Mutating a minibinder against a bacterial HEAT repeat protein

The target is a HEAT repeat domain-containing protein from bacteria.

Target sequence: MARGALADLFERDDLAGLYEVAQRSPAKVIRFLVGRLYGSAEGRSPAVRALGQVVGDQSLVTEDRAVDQLRRFMWALNDESGAVPYGVPEAIGEVLVQRPELQDAFLPPLCSMLTVAEMAQTGRIERGVVWALGRVGPVVATCCPEAVAVIEQAATDHADEQTRLTAQAALQVINAR

Starting binder sequence: GNYQLLQQLFRGDYYDQLVEMAKGKSLDETVELIKKLMIEDELPIPDEADIRRFARKVLRKAA

Structure prediction before any mutation:
């Protein structure tokens, strides 16, 4: 079965091509990439990177639209149905790297998913939050030192090896000076 | 499931447009409309039950 133009560009890892379509139709490209977060595991990491680039580019996406997208991702993480797609915390992190002006509003609630009992995430989503905070980097230590303490504990003795490794990598970035 | 995906995709003005397009349509017609829009955006198609659940929400808003 022939694939559509976005699917072909995405599978070839053609970010420049996706950007060209986003110049004309940024909402369509964002919907496509969000759909890839809910799709196969193989598409999730490239979709995270591409979402960060597209949503993070103020020539393509206004600040109001980027805020709306981040709010929708945060809402997805708080959905008690358990249908949170893997890759959403990572996508938040990638957008915040590209849009540091949004960190004051969105970094504390992301950190709360490690530090606040009612918001606490476990498993693959917890690991995704740890990864995202590492991606954002040293500002996390200023903004949310309690989250850094949780990451330090996870790096030391979290039961899941992949989460320990992710936490260790995040601390290297967060503590870099 | 993928019900959350439908909520993420059909938001704001795009949801309002879907609601307007669904006025006067049956549940089955609304399901096919949602599928068509998703295919045009090259999106994965969720389970039929999730689409029908979302279509009922759209029709309640369209009423």
């Amino acid at each position: 079965m022939a694939r559509g133009a976005l699917a072909d560009l995405f599978e070839r890892d053609d970010l420049a091509g996706l950007y060209e379509v986003a110049q004309r139709s940024p909402a369509k490209v964002i919907r496509f990439l969000v759909g890839r977060l809910y799709g196969s595991a193989e598409g999730r990491s490239p979709a995270v990177r591409a979402l960060g680039q597209v949503v993070g580019d103020q020539s393509l996406v206004t600040e109001d639209r980027a805020v709306d997208q981040l709010r929708r991702f945060m809402w997805a993480l708080n959905d008690e149905s358990g249908a949170v797609p893997y890759g959403v915390p990572e996508a938040i992190g990638e957008v915040l790297v590209q849009r540091p002006e949004l960190q004051d509003a969105f970094l504390p609630p992301l950190c709360s998913m490690l530090t606040v009992a009612e918001m606490a995430q476990t498993g693959r989503i917890e690991r995704g939050v740890v990864w995202a905070l590492g991606r954002v980097g040293p500002v996390v230590a200023t903004c949310c030192p309690e989250a850094v303490a949780v990451i330090e504990q996870a790096a030391t003795d979290h039961a899941d090896e992949q989460t320990r490794l992710t936490a260790q990598a995040a601390l290297q970035v967060i503590n870099a000076r | 499931g993928n019900y959350q995906l439908l909520q993420q995709l059909f938001r704001g003005d795009y949801y309002d447009q879907l609601v307007e397009m669904a006025k006067g349509k049956s549940l089955d017609e609304t399901v096919e409309l949602i599928k068509k829009l998703m295919i045009e955006d090259e999106l994965p198609i969720p389970d039929e039950a999730d689409i029908r659940r979302f279509a009922r929400k759209v029709l309640r808003k369209a009423a």

All structures and outcomes here come from computational prediction rather than measurement, so real binding may differ.

My guess from the prediction is that Gln4Lys weakens binding relative to the starting design, which is the current lead. In the binder's first helix, Gln4 hydrogen bonds to target Tyr38, Asp79 and the Ala76 backbone, and rests against Tyr38, Ala76 and Ala83. Lysine makes a salt bridge to Asp79 and still touches Ala83, but lets go of Tyr38 and Ala76. Binder Arg11 also loses its hydrogen bond to target Gln69. An amide can both donate and accept hydrogen bonds, and the charge pair seems a poor trade for that.

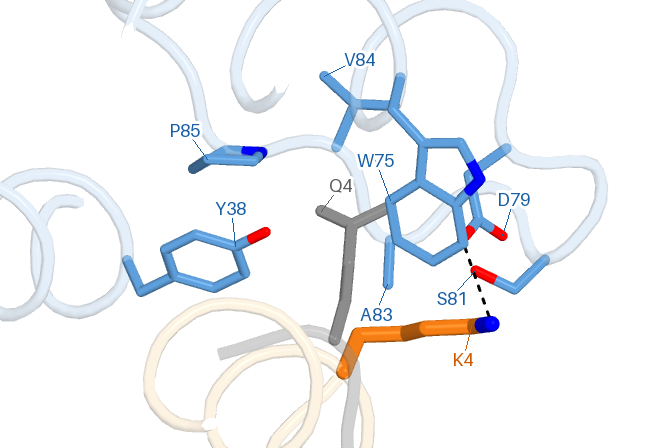
Gln4Lys near target Tyr38, Asp79 and Ala83, with the old side chain gray, the new one orange and target residues blue. In every panel, a dashed line is a polar contact in that particular model; the text follows the consensus of the predictions, so the two can differ.

The Glu42Met candidate is predicted to bind far less strongly than the current lead. Binder Glu42 sits in a loop, lies against target Gly4, Leu6 and Phe32, and hydrogen bonds to the backbone of Ala5, Leu6 and Ala7. Those residues begin a helix, where free backbone NH groups make a natural site for a carboxylate. Methionine cannot cap a helix that way, which may be why no reliable complex emerges.

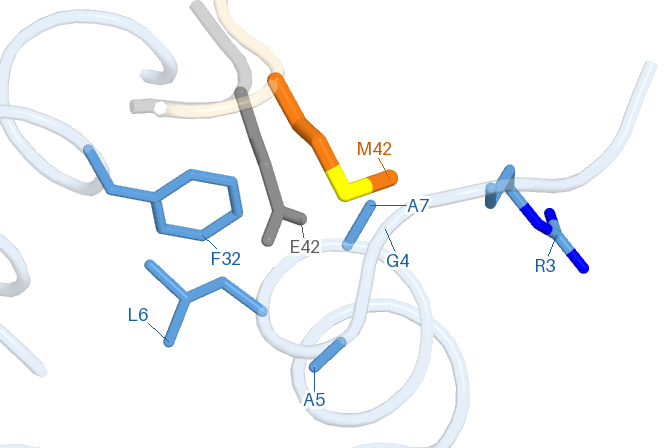
Glu42Met overlaid on the earlier design's pose, by target Gly4 through Ala7 and Phe32.

Consider Leu9Phe/Glu42Gln. Predicted affinity drops far below that of the current lead, and the binder has no convincing placement. Leu9, in the binder's first helix, normally leans on target Arg31. Phenylalanine adds bulk there, while glutamine removes the charge from the helix cap. Either could hurt, and this candidate cannot separate them.

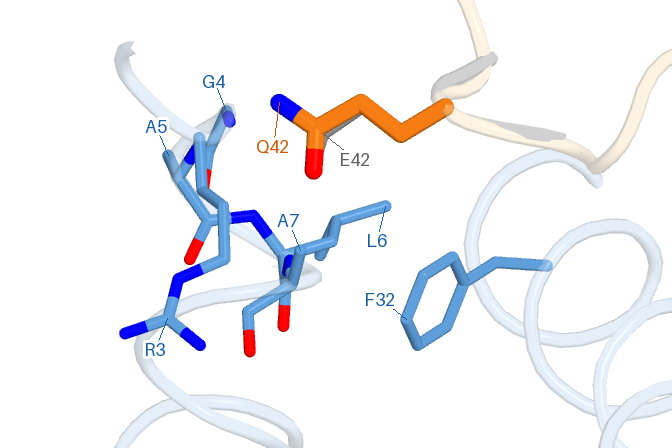
Glu42Gln from the double mutant, overlaid on the earlier design's pose by target Ala5, Leu6, Ala7 and Phe32.

The modelled grip of the Asp13Glu candidate neither tightens nor loosens appreciably. Asp13, in the binder's second helix, only grazes target Arg65, and glutamate finds no lasting partner. Elsewhere, binder Gln8 and Arg11 gain backbone hydrogen bonds to target Arg72, as does Leu9 to Arg31, while the Arg11 bond to Gln69 and the contact of binder Leu43 with target Phe32 disappear. Position 13 looks peripheral, and the mutation is not kept.

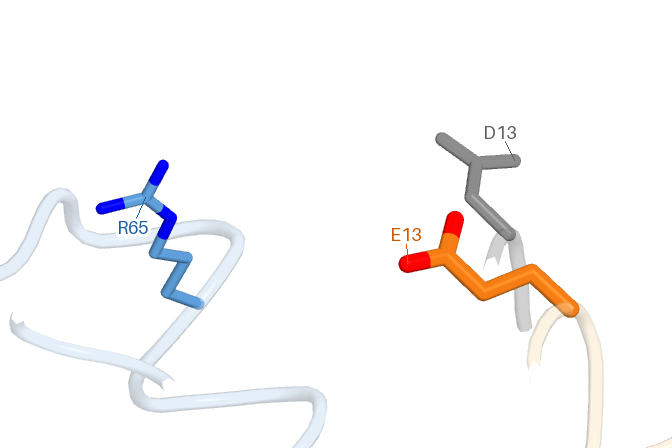
Asp13Glu beside target Arg65.

I expect Gly1Phe to leave binding about unchanged. At the binder's N-terminus, glycine just brushes target Ala83, whereas phenylalanine reaches Tyr38. Arg11 again loses its bond to Gln69. An aromatic contact at a potentially mobile chain end may be worth little, and the current lead stays.

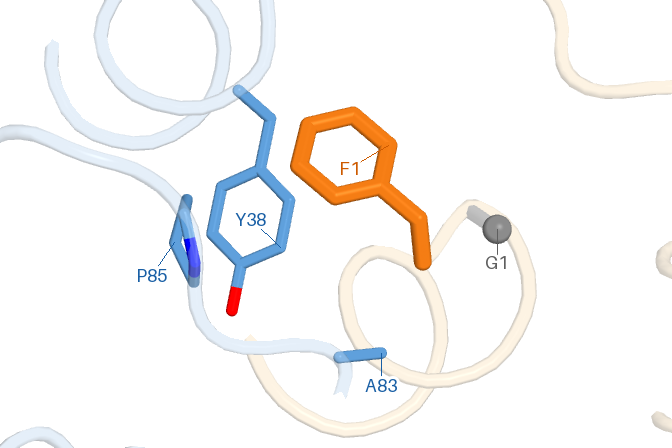
Gly1Phe with target Tyr38, Ala83 and Pro85.

For Leu43Lys, computed binding is much weaker than for the current lead. Leu43 follows Glu42 in the binder loop and sits against target Phe32. With lysine, the complex cannot be placed with confidence. A charged tip is plausibly unwelcome beside that aromatic ring, particularly with target Arg31 nearby.

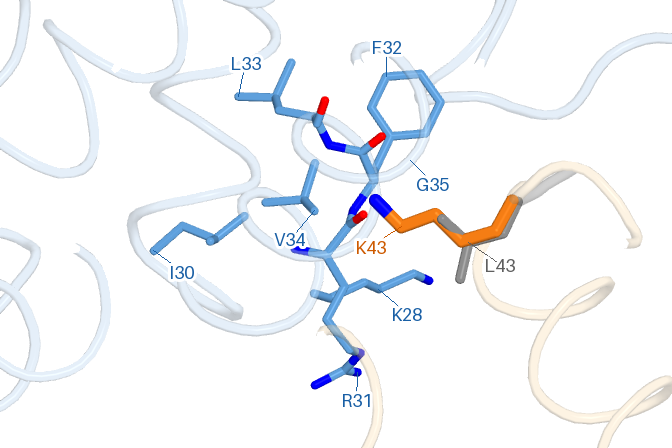
Leu43Lys overlaid on the earlier design's pose, near target Lys28, Arg31, Phe32 and Gly35.

Take Arg11Leu/Glu42Ser. Expected affinity falls sharply, and no dependable binding arrangement remains. In the current lead, binder loop residue Arg11 forms a salt bridge with target Asp68, hydrogen bonds to Gln69 and lies against Arg72 despite their like charges. Leucine cannot make those polar contacts, and serine is uncharged and probably too short to replace Glu42. Because the mutations come together, the value of Arg11 itself stays unknown.

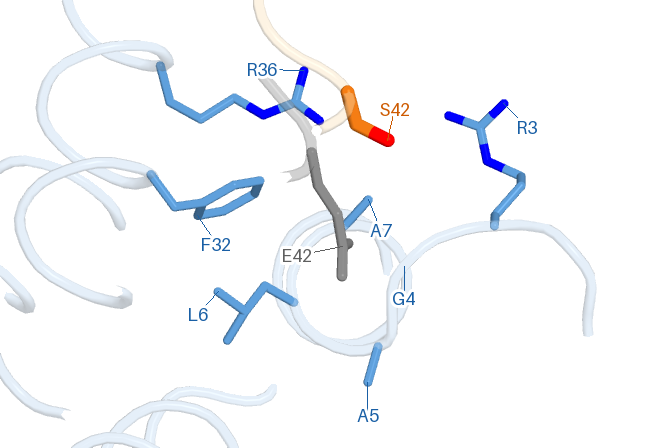
Glu42Ser from the double mutant, with target Arg3 through Ala7, Phe32 and Arg36.

The predicted grip of the Glu42Val candidate loosens drastically, again without a trustworthy pose. Valine could offer a nonpolar surface to target Leu6 and Phe32, but its side chain cannot hydrogen bond to the Ala5 to Ala7 backbone. Together with methionine, it suggests that hydrophobic packing alone does not satisfy this site.

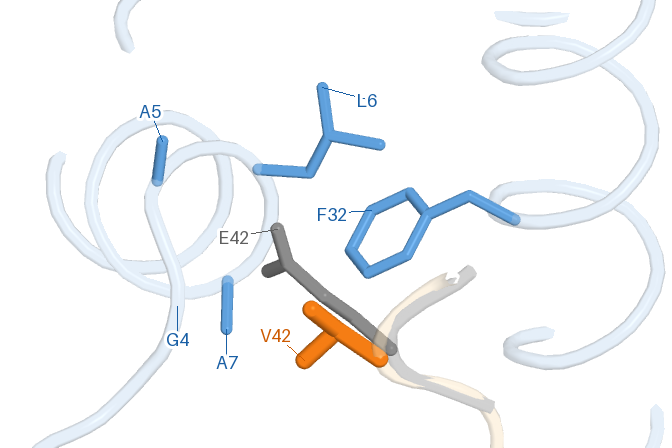
Glu42Val overlaid on the earlier design's pose, by target Gly4 through Ala7 and Phe32.

Going by the prediction, Tyr14Phe weakens binding. Tyr14, in the binder's second helix, lies against target Arg31, a familiar pairing of aromatic ring and cation. Phenylalanine keeps that contact, and binder Leu9 even gains a backbone hydrogen bond to Arg31. The contacts therefore do not explain the loss, though a ring without any polar group may suit this spot less well.

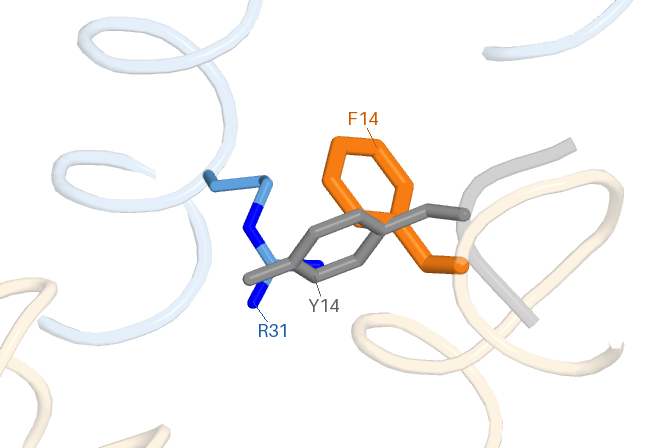
Tyr14Phe against target Arg31.

The Tyr14Trp candidate is modelled to bind more strongly than the current lead. Tryptophan also rests on target Arg31, and its broad, electron-rich ring may suit the arginine in this setting. Binder Gln8 gains a backbone hydrogen bond to target Arg72 and binder Asp41 now touches target Lys28, while Arg11 loses its bond to Gln69. This candidate becomes the current lead.

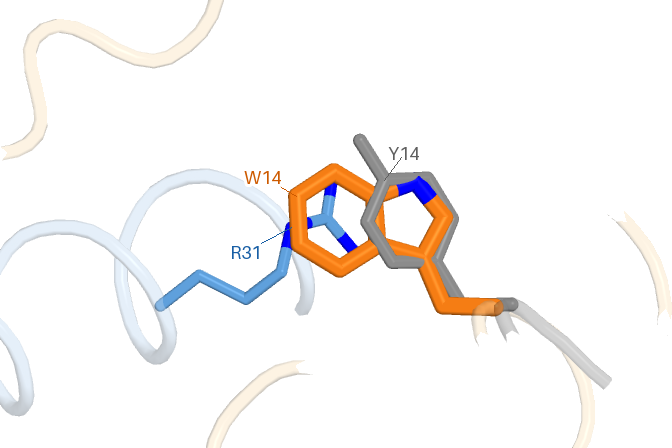
Tyr14Trp against target Arg31.

Consider Leu43Phe on this Trp14 background. Computed affinity is greatly lowered, and the binder's position becomes uncertain. In the current lead, Leu43 only skims target Arg31, Phe32 and Gly35, so its direct contacts hardly explain such a loss. Since both lysine and phenylalanine fare badly, I suspect that leucine's size and shape help position the loop carrying Glu42.

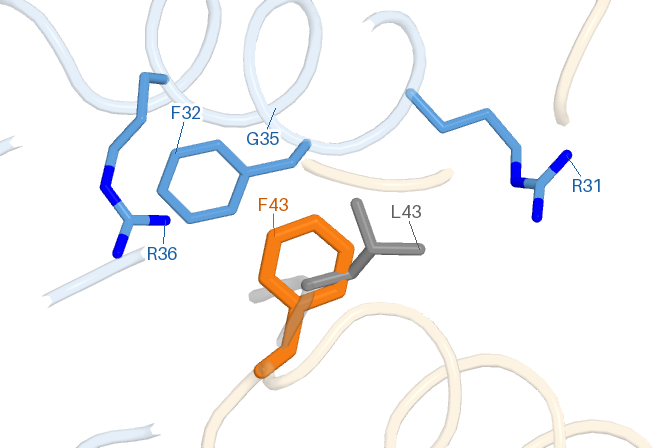
Leu43Phe with target Arg31, Phe32, Gly35 and Arg36.

With Gln8Met/Leu9Ile, the predicted grip tightens. Both positions are in the binder's first helix. Gln8 hydrogen bonds with target Arg72 and lies against it and Trp75. Methionine gives up the hydrogen bonds and nestles among Val34, Tyr38, Arg72 and Phe73. Isoleucine keeps the contact Leu9 had with Arg31 and adds Val34, while binder Gln4 picks up target Trp75. The pair appears to fill a largely hydrophobic patch better, although neither mutation can be credited alone. Both join Trp14 in the current lead.

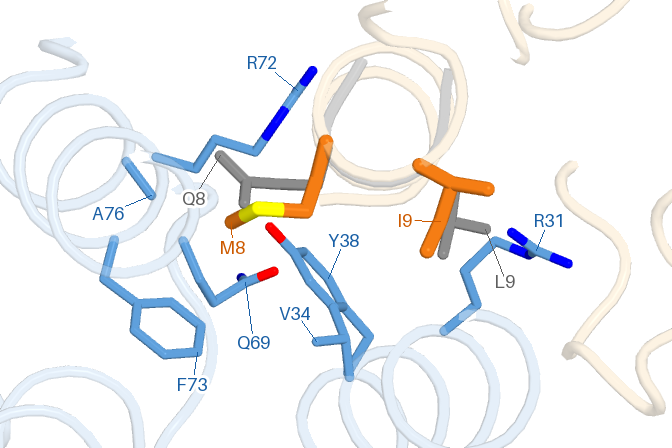
Gln8Met/Leu9Ile among target Arg31, Val34, Tyr38, Arg72 and Phe73.

My reading of the prediction is that Glu42Gln, this time by itself, weakens binding. Glutamine preserves the packing against target Gly4, Leu6 and Phe32 and the hydrogen bond to the Ala7 backbone, but loses the bonds to Ala5 and Leu6. Binder Ile9 also slips off target Val34. With the shape nearly unchanged, this points to the charged carboxylate as the better helix cap. The penalty is milder than for Leu9Phe/Glu42Gln, but the background differs too, so that does not establish Phe9 as the culprit.

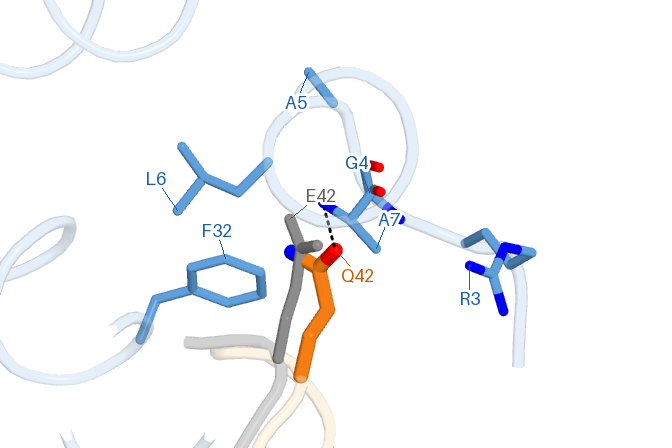
Glu42Gln with target Gly4 through Ala7 and Phe32.

The Leu5Met candidate is expected to bind about as strongly as the current lead. Either side chain reaches from the binder's first helix to rest on target Tyr38. Similar nonpolar bulk seems to do the same job, and Leu5 stays.

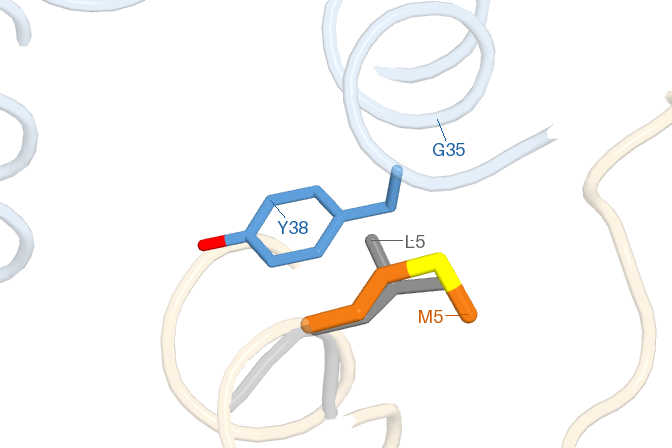
Leu5Met beside target Gly35 and Tyr38.

Take Asp41Thr. Predicted affinity is far below that of the current lead, with no credible pose for the complex. Asp41, in the binder's third helix, forms a salt bridge with target Arg31. Threonine removes the charge and introduces a branched side chain just before Glu42. The lost salt bridge is the simplest explanation, though the backbone could also be disturbed.

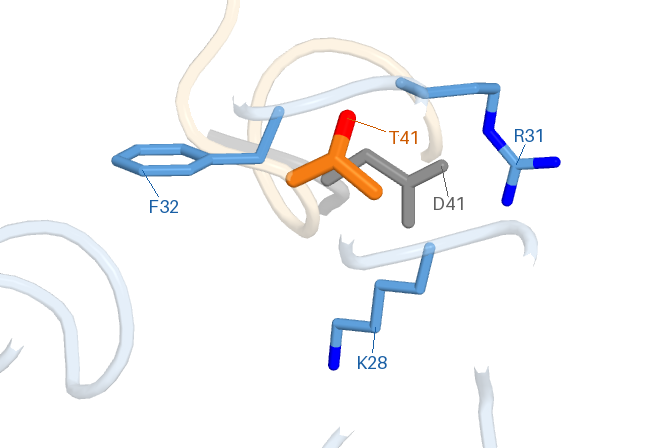
Asp41Thr near target Lys28, Arg31 and Phe32.

For Trp14Tyr, which restores the original residue, the modelled grip tightens. Either ring lies against target Arg31, but with tyrosine, binder Asp41 gains a salt bridge to target Lys28 and binder Leu43 settles back on target Phe32. The preference has reversed since Met8 and Ile9 arrived, so the better ring apparently depends on its neighbors. Perhaps the smaller one now lets the Asp41 to Leu43 stretch sit closer. This candidate becomes the current lead.

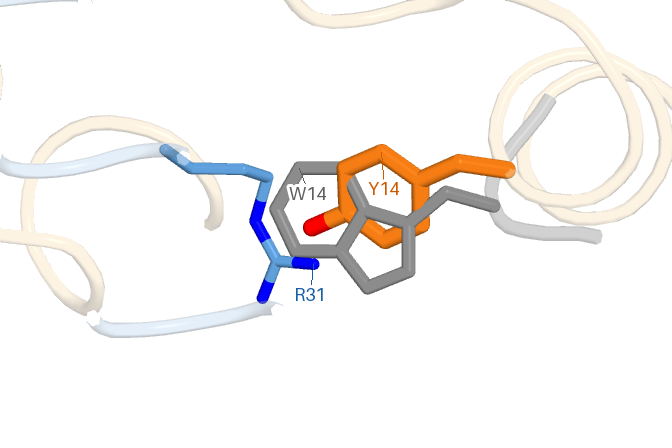
Trp14Tyr against target Arg31.

My expectation is that Gln4Arg weakens binding. Binder Gln4 hydrogen bonds to target Tyr38 and the Ala76 backbone, and fits against Tyr38, Trp75, Ala76 and Ala83. Arginine keeps Trp75 and forms a salt bridge with Asp79, but gives up the rest. As with lysine, reaching the acid seems not to repay the loss of glutamine's snug fit, so Gln4 stays.

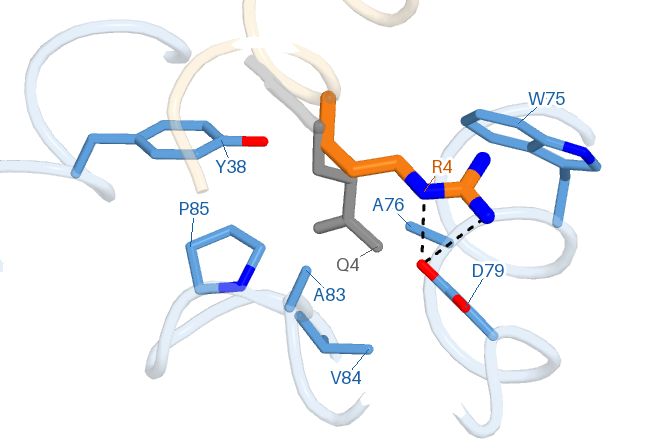
Gln4Arg with target Tyr38, Trp75, Ala76, Asp79 and Ala83.

The best design overall is the starting binder plus Gln8Met/Leu9Ile, with position 14 back at tyrosine. It is predicted to bind far better than the start, and its interface is modelled with confidence.

Final binder sequence: GNYQLLQMIFRGDYYDQLVEMAKGKSLDETVELIKKLMIEDELPIPDEADIRRFARKVLRKAA

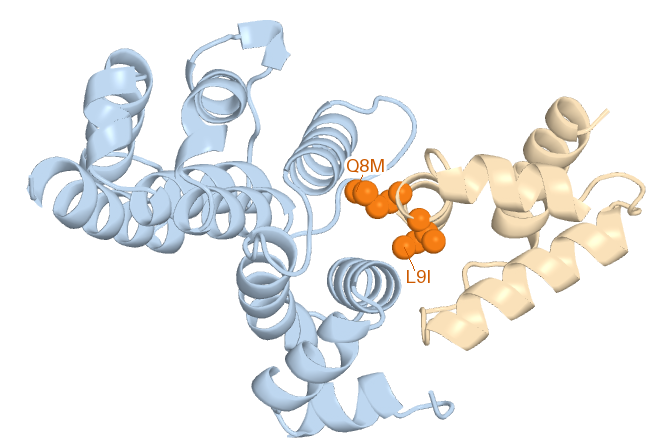
The whole final complex, with the target pale blue, the binder pale orange and side chains that differ from the start as orange spheres.

On the binder's first helix, the predictions favor a neutral amide at position 4, where glutamine hydrogen bonds to target Tyr38 and the Ala76 backbone. They favor the nonpolar pair Met8 and Ile9 against target Arg31, Val34, Tyr38, Arg72 and Phe73, and accept leucine or methionine at position 5. Position 14 prefers an aromatic ring with a polar group against target Arg31, with tyrosine best alongside Met8 and Ile9. The mutations tried at positions 1 and 13 offer no predicted gain.

The most sensitive stretch in these predictions is binder positions 41 to 43. It favors aspartate at 41 to pair with target Lys28 and Arg31, glutamate at 42 to cap the target helix at Ala5 to Ala7, and leucine at 43 against target Phe32. The changes to avoid are neutralizing either acid, putting lysine or phenylalanine at 43, using phenylalanine at 14, and trading Gln4 for a long positive side chain that reaches target Asp79.